# A minibinder interface on an Odoribacteraceae cofactor biosynthesis protein

Target sequence: MKAALFFEDNQLCHLGENIGEKAIKVSTITTEDDKVVSIKNSEVKNRNMNYFIQWLVDCGIKMIYVSGIDEKVKRFFEQMKIIVNVKNQSDKTLLLAEITSQK

Starting binder sequence: GLSDAELDRLLFIAGVDFLRVFSAVRNRHRRAGEAKIEDILAEVEPVIRRKVRRGATGLSPEEAERVFEAFFRSSANDMREYFRANN

In silico complex, binder last:
């Protein structure tokens, strides 16, 4: 299973319709048998929503972690079968623990 | 004509449909060993045109085509950018 964490300035970021105007750091977490087997870090900037969603779909991302998300953007992700997890804390260790406990 | 809210709903549905159809066509082209963006878009275009026309029940055919053309041009350009950056 793959999940993506979206960061700005070392904190989970809000995803709006203007995604990619600022540089966003994306951590892609791959898990197998409830264990992290891969972490890939990327940076994305100057992209549009179609780009981000197509990229996530191509990577096989099943869920994302953000601090907030515009409702229209959230509905778009959900229609593309990507689960949106909104969190009010950005501790990577706690986030990884949550990701590995997903059923 | 359509209200702003009805137009927004039509374009939201078209956006979801575009990404779903684009992904399916692209994956088939990749499995066949060729994934040229213009070939993919040429196959996607008539499918999305039909879906937009079907959803635009309150518009004349000419109005529906104008909505489709603006939508498809914008969406196609986004995918050209994606292809350039990732292929």
């Amino acid at each position: 299973m793959k999940a993506a964490l979206f960061f700005e300035d070392n904190q989970l970021c809000h995803l709006g319709e203007n995604i990619g105007e600022k540089a966003i750091k994306v951590s892609t977490i791959t898990t197998e048998d409830d264990k992290v087997v891969s972490i890939k870090n990327s940076e994305v900037k100057n992209r549009n929503m179609n780009y981000f969603i197509q990229w996530l779909v191509d990577c096989g991302i099943k869920m994302i972690y953000v601090s907030g998300i515009d409702e229209k953007v959230k509905r778009f992700f959900e229609q593309m079968k990507i689960i949106v997890n909104v969190k009010n804390q950005s501790d990577k260790t706690l986030l990884l623990a949550e990701i590995t406990s997903q059923k | 004509g359509l209200s702003d809210a009805e137009l927004d709903r039509l374009l939201f549905i078209a956006g979801v449909d575009f990404l779903r159809v684009f992904s399916a066509v692209r994956n088939r082209h990749r499995r066949a060993g060729e994934a040229k963006i213009e070939d993919i878009l040429a196959e996607v275009e008539p499918v999305i045109r039909r879906k937009v026309r079907r959803g635009a029940t309150g518009l004349s055919p000419e109005e529906a085509e104008r909505v489709f053309e603006a939508f498809f041009r914008s969406s196609a350009n986004d995918m050209r950018e994606y292809f350039r950056a990732n292929n």

The target was a dinitrogenase iron-molybdenum cofactor biosynthesis domain-containing protein from Odoribacteraceae, possibly a single domain of it. The site comprised two helical stretches, N50 to D58 and K72 to M80, along with loop residues R47, N48 and K81. Helix 1 of the 87-residue binder lay against both stretches, while helix 3 met the first stretch and the loop before it.

All structures and effects on binding described here were computed estimates, and none was measured. Each variant carried one replacement and was compared with the parent sequence, meaning the best design up to that point.

## Around target N50 and the adjoining loop

With D78S engineered into the binder, the target was predicted to find it a far looser partner. Binder D78, on helix 3, had nestled against target N48 and N50 and hydrogen-bonded to both. The variant could not be placed reliably on the target. Serine is shorter and uncharged, and probably could not bridge the two amides as the carboxylate had.

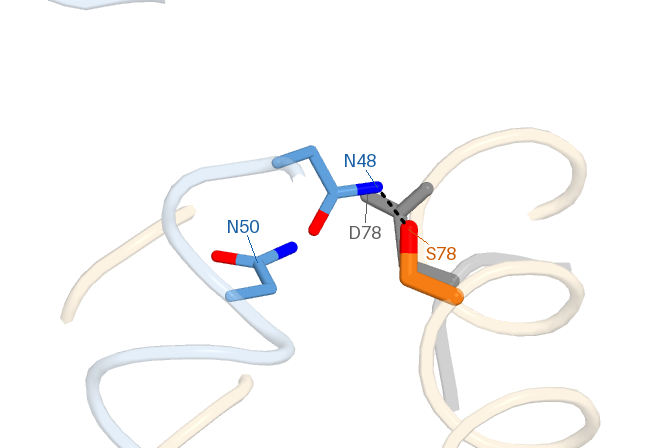
D78S beside target N48 and N50, with the old side chain in gray, the new one in orange and target residues in blue. Each close-up shows one of several predicted models, with close polar atoms joined by dashes; the discussion ignores those that don't recur across predictions.

Variant L19Y had sharply decreased predicted affinity relative to the parent sequence. Binder L19, on helix 1, had sat among target N50, I53, F76 and M80, in a largely nonpolar patch spanning both helical stretches. No dependable binding mode emerged with tyrosine, whose ring and hydroxyl may have been too bulky for the space.

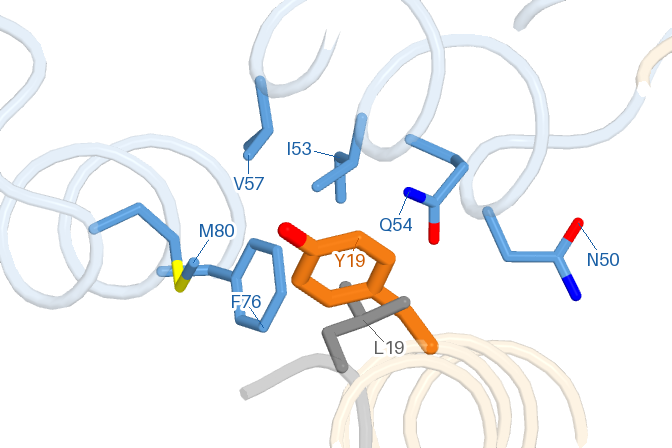
L19Y among target N50, I53, Q54, V57, F76 and M80.

For A85D, computed affinity was higher than for the parent sequence. The alanine on helix 3 had only rested against target Y51. Aspartate kept that contact and added a hydrogen bond to Y51 and a salt bridge to target R47, while binder Y82 gained packing against target D58. The new polar partnerships plausibly explained the gain, and A85D was carried forward.

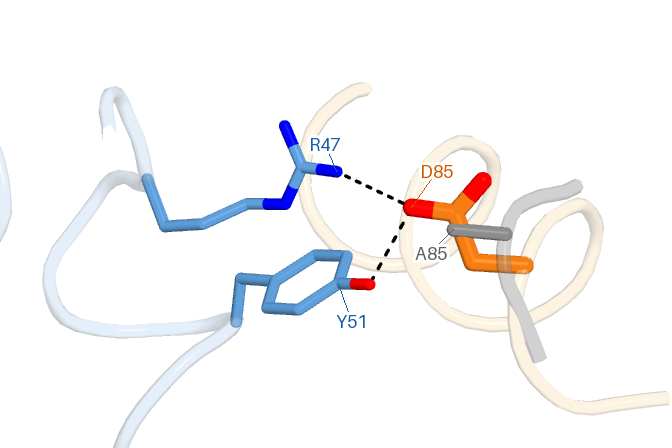
A85D with target R47 and Y51.

Introducing E81N was predicted to give the target a looser partner. In the parent sequence, binder E81 on helix 3 formed a salt bridge with target R47 and leaned on Y51. The shorter, neutral asparagine only grazed Y51. This suggested that a second acid near R47 was useful even with binder D85 present.

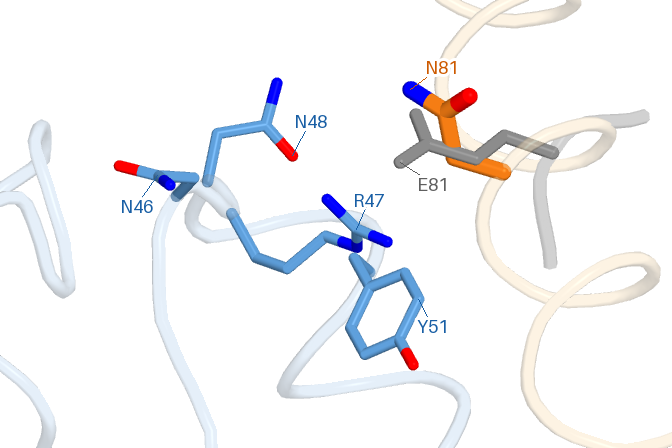
E81N with target N46, R47, N48 and Y51.

Variant D78H showed a large decrease in modelled affinity. Aspartate's hydrogen bonds to target N48 and N50 gave way to a complex too uncertain to interpret. Histidine can also hydrogen-bond, but its larger, mostly neutral ring presumably could not reproduce the carboxylate's geometry.

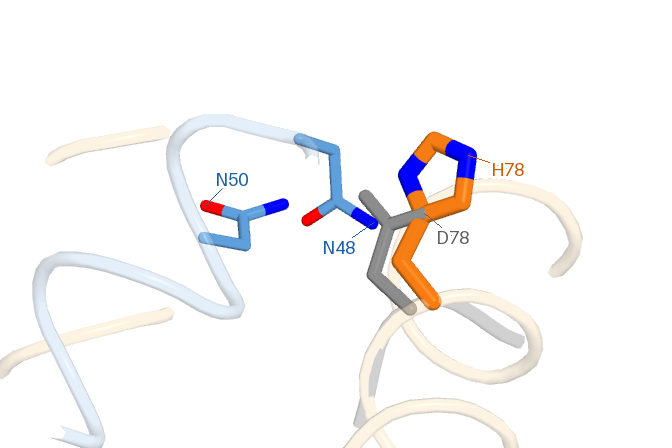
D78H laid onto the earlier design's pose, beside target N48 and N50.

## The faces of the two target helices

For G15Y, predicted affinity was far lower than for the parent sequence. Binder G15, on helix 1, had made only glancing contact with target F76, and the variant had no well-defined placement. Glycine may have allowed a close approach that tyrosine obstructed, so a position with little contact need not have room to spare.

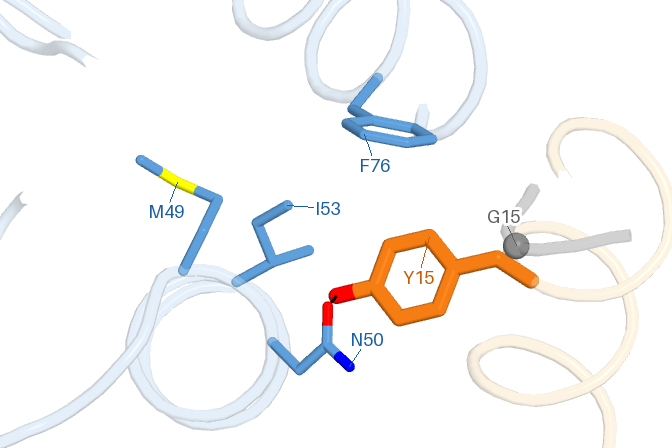
G15Y with target M49, N50, I53 and F76.

With L19E, the binder was expected to be a much looser partner. Leucine had fitted against target N50, I53, F76 and M80, whereas glutamate yielded no trustworthy arrangement. Burying a charge among mostly nonpolar groups is costly, which was the likely difficulty.

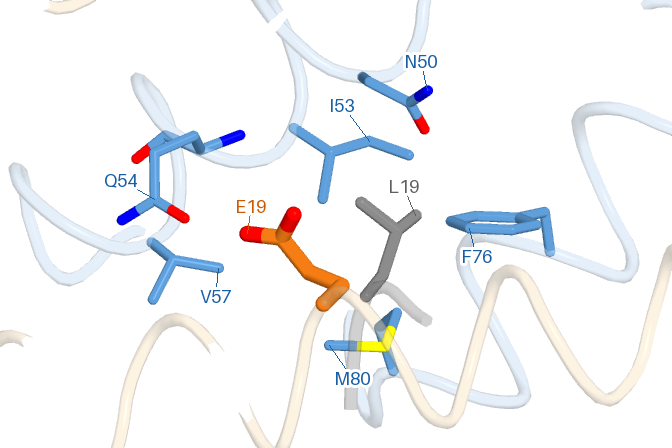
L19E among target N50, I53, Q54, V57, F76 and M80.

Variant Y82K had greatly decreased computed affinity. Binder Y82, on helix 3, had covered target Y51, Q54, W55 and D58 and hydrogen-bonded to D58. Lysine could in principle pair with that acid, but the variant's position on the target was unresolved. A flexible, charged chain was probably a poor match for the aromatic surface of Y51 and W55.

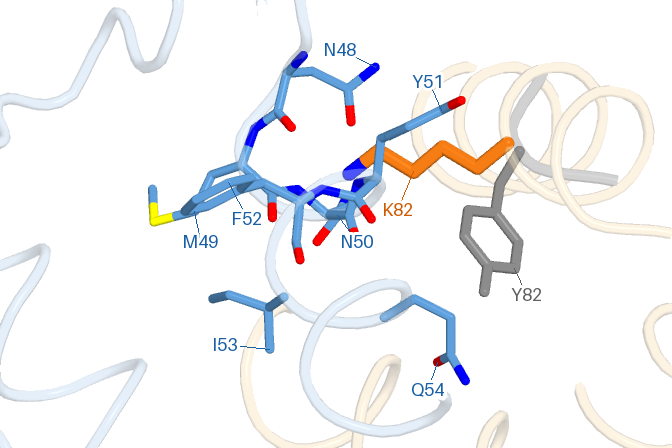
Y82K laid onto the earlier design's pose, with target residues N48 through Q54.

## Along binder helix 1

For R9E, modelled affinity was higher than for the parent sequence. Binder R9 had lacked a lasting partner on the target, whereas glutamate formed a salt bridge with target R75. Reversing the charge appeared to extend the interface toward a basic part of the site. R9E joined A85D in the parent sequence.

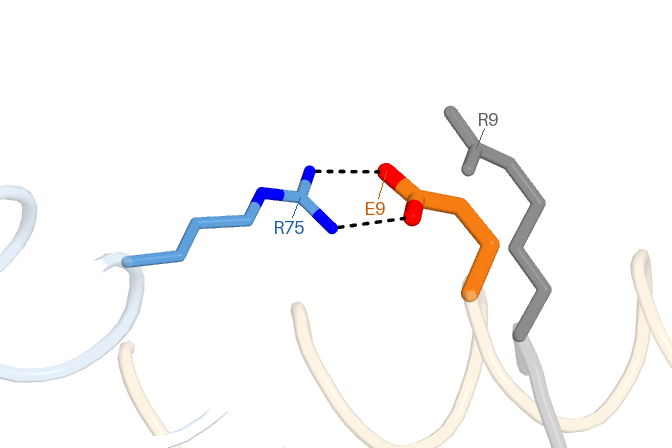
R9E with target R75.

Introducing R20A was predicted to loosen the association. Binder R20 had hydrogen-bonded to the backbone of target Q79 and lain along M80, while alanine merely brushed M80. Arginine's length probably served twice, providing nonpolar surface for the methionine and carrying a hydrogen-bond donor to the backbone.

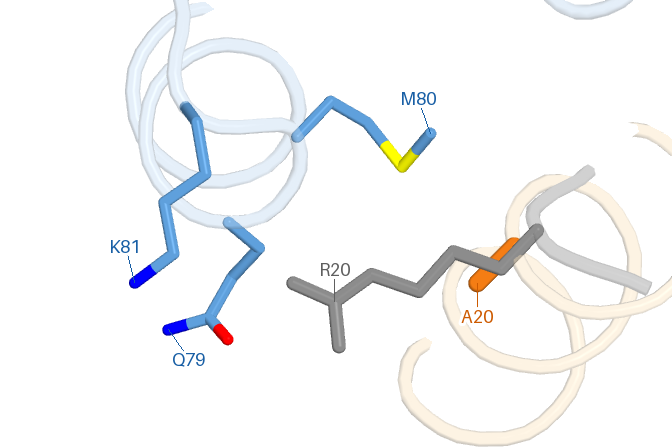
R20A with target Q79, M80 and K81.

Variant F22Q had decreased predicted affinity relative to the parent sequence. The ring of binder F22 had rested on target Q54, and glutamine formed a hydrogen bond to that residue instead. The new bond, presumably competing with water, seemed not to repay the lost aromatic packing.

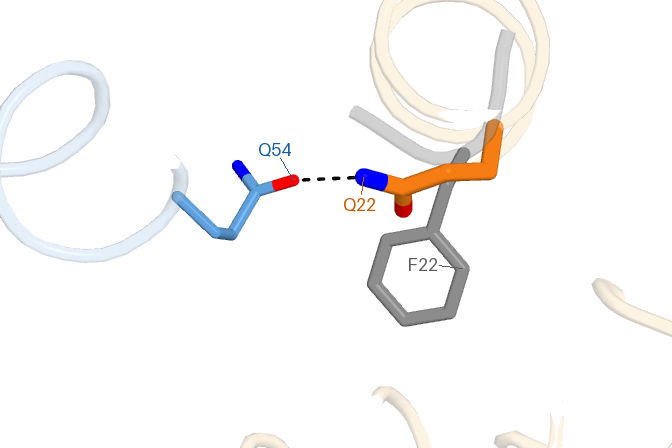
F22Q with target Q54.

For I13Q, computed affinity was similar to that of the parent sequence. Neither side chain made steady contact with the target, which was consistent with the indifference to polarity here. The binder retained I13.

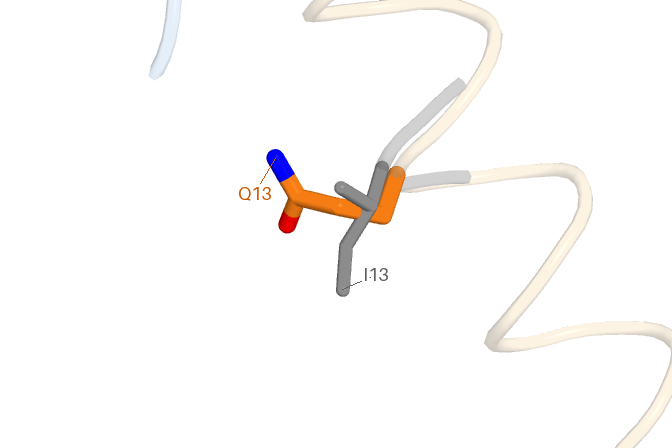
I13Q, with no target residue close enough to be drawn.

## Around target Q54 and D58

With Y82V, the target was predicted to hold the binder about as tightly as before. Valine lost the hydrogen bond to target D58 but still contacted Y51, Q54, W55 and D58. Elsewhere, binder L19 shifted from target N50 and I53 to Q54 and V57, binder R26 gained a hydrogen bond to the D58 backbone, and binder S23 lost its bond to Q54. Alongside Y82K, this suggested that uncharged packing mattered more than the hydroxyl, although the rearrangement may have compensated. Y82 was retained.

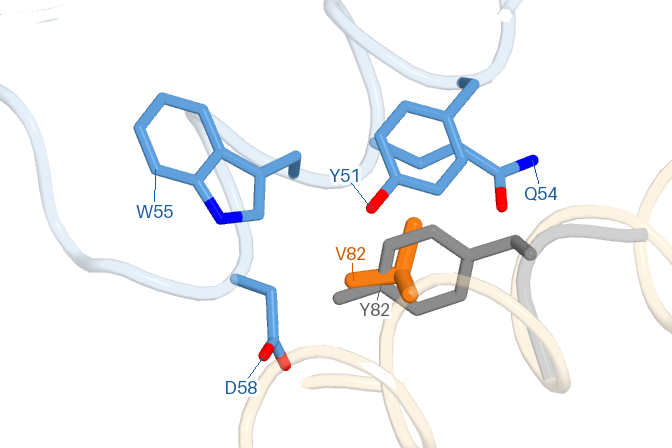
Y82V with target Y51, Q54, W55 and D58.

Variant M79L roughly matched the parent sequence in modelled affinity. At this helix 3 position, leucine contacted target N50 and Q54 just as methionine had, so either nonpolar chain seemed adequate. The hydrogen bond from binder S23 to target Q54 again disappeared without an evident net cost. M79 stayed.

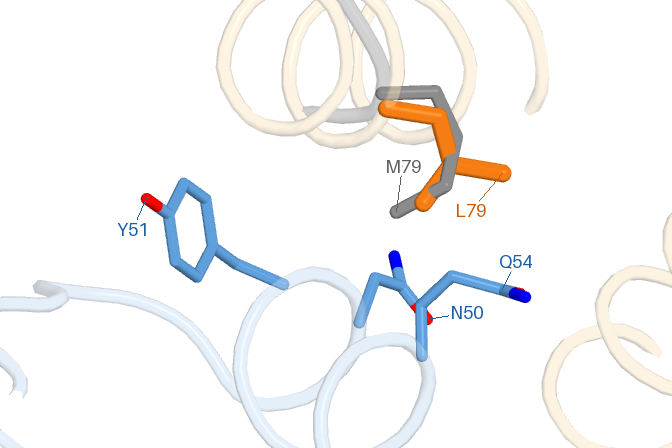
M79L with target N50, Y51 and Q54.

For R26L, predicted affinity was higher than for the parent sequence. Binder R26, on helix 1, had formed a salt bridge with target D58, while leucine only skimmed Q54 and D58. These contacts did not explain the improvement, though exposed salt bridges often contribute little. R26L was carried forward with R9E and A85D.

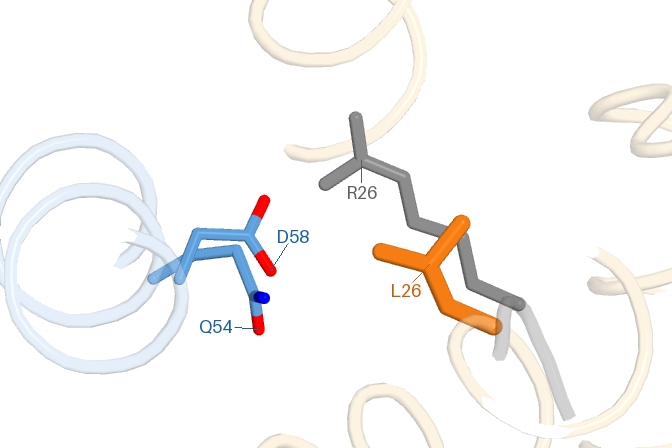
R26L with target Q54 and D58.

## Target F76, the asparagine pair and the periphery

Introducing F12L was expected to make the binder a looser partner. Binder F12, on helix 1, had spread across target K72, R75, F76 and Q79. Leucine kept R75 and F76 but no longer reached K72 or Q79. The broad aromatic ring apparently covered this surface better than a smaller aliphatic group.

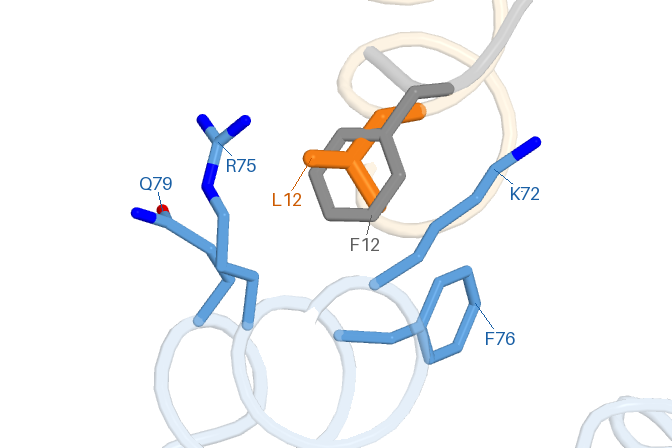
F12L with target K72, R75, F76 and Q79.

Variant D78Y showed a steep decrease in computed affinity. Tyrosine still touched target N48, but the hydrogen bonds to N48 and N50 were gone, and neither it nor binder L19 packed against N50. Together with the serine and histidine variants, this pointed to a specific preference for a compact carboxylate.

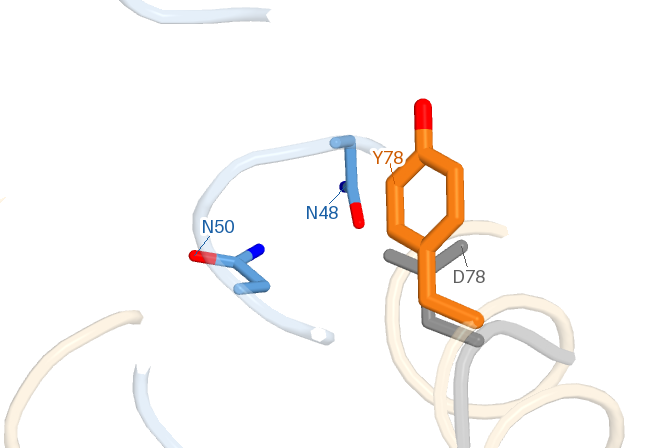
D78Y beside target N48 and N50.

For L19I, modelled affinity was similar to that of the parent sequence. Isoleucine preserved the contacts with target N50, F76 and M80 and gave up I53. Unlike tyrosine or glutamate, it conserved both the size and the nonpolar character of leucine, which probably accounted for the tolerance. L19 was kept.

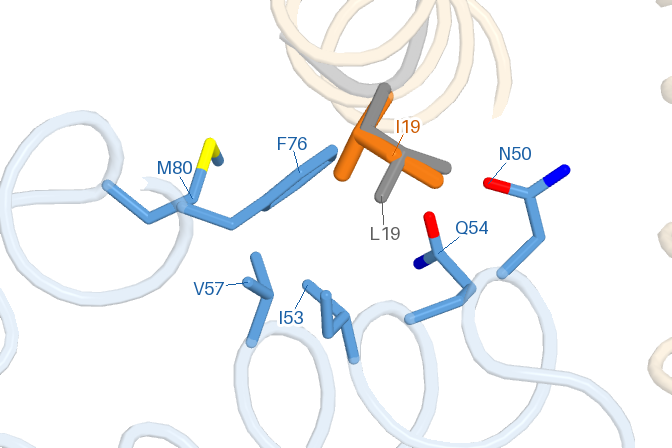
L19I among target N50, I53, Q54, V57, F76 and M80.

With A5E, the target was predicted to find the binder an essentially unchanged partner. Neither residue, early in helix 1, had a persistent target contact. In contrast to binder E9, this added acid found no basic partner on the target, and it was not carried forward.

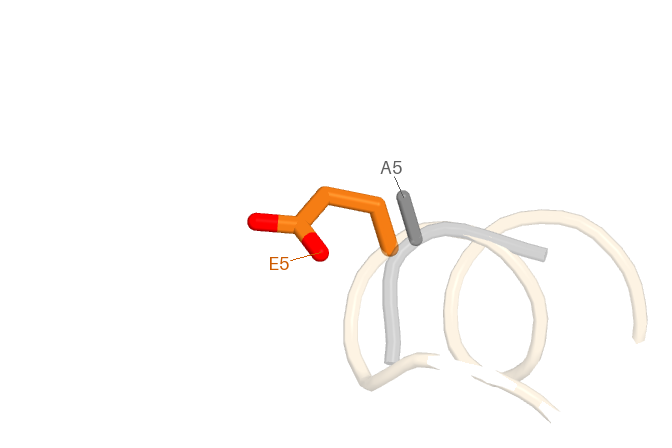
A5E, with no target residue close enough to be drawn.

## The whole interface

The best design combined R9E, R26L and A85D. It ranked far above the starting binder, and its interface was predicted with confidence. Target D58 had a salt bridge to binder R30 in this model, although no variant tested that contact.

Final binder sequence: GLSDAELDELLFIAGVDFLRVFSAVLNRHRRAGEAKIEDILAEVEPVIRRKVRRGATGLSPEEAERVFEAFFRSSANDMREYFRDNN

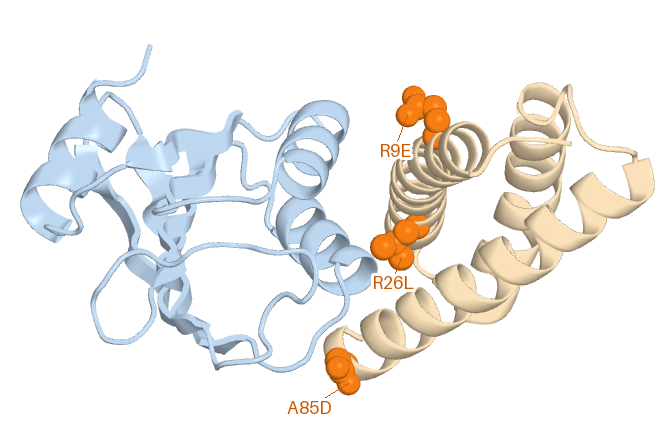
The final complex, with the target in pale blue, the binder in pale orange and side chains that differ from the start as orange spheres.

At the center of the site, the predictions favored aspartate at binder position 78 for target N48 and N50, and leucine or isoleucine at 19 for the patch around target F76 and M80. They also favored uncharged packing at 82, where tyrosine and valine both served against target Y51 and W55. Methionine and leucine were about equally suitable at binder position 79.

Around that center, the preferred binder had phenylalanines at 12 and 22, and an arginine at 20 reaching the backbone of target Q79. Acids were favored where they met a basic target residue, with E9 facing R75, and E81 and D85 facing R47. Leucine was preferred to arginine at 26, for no clear structural reason.

The predictions argued most strongly against replacing binder D78, putting tyrosine at 15 or 19, or introducing charge as glutamate at 19 or lysine at 82.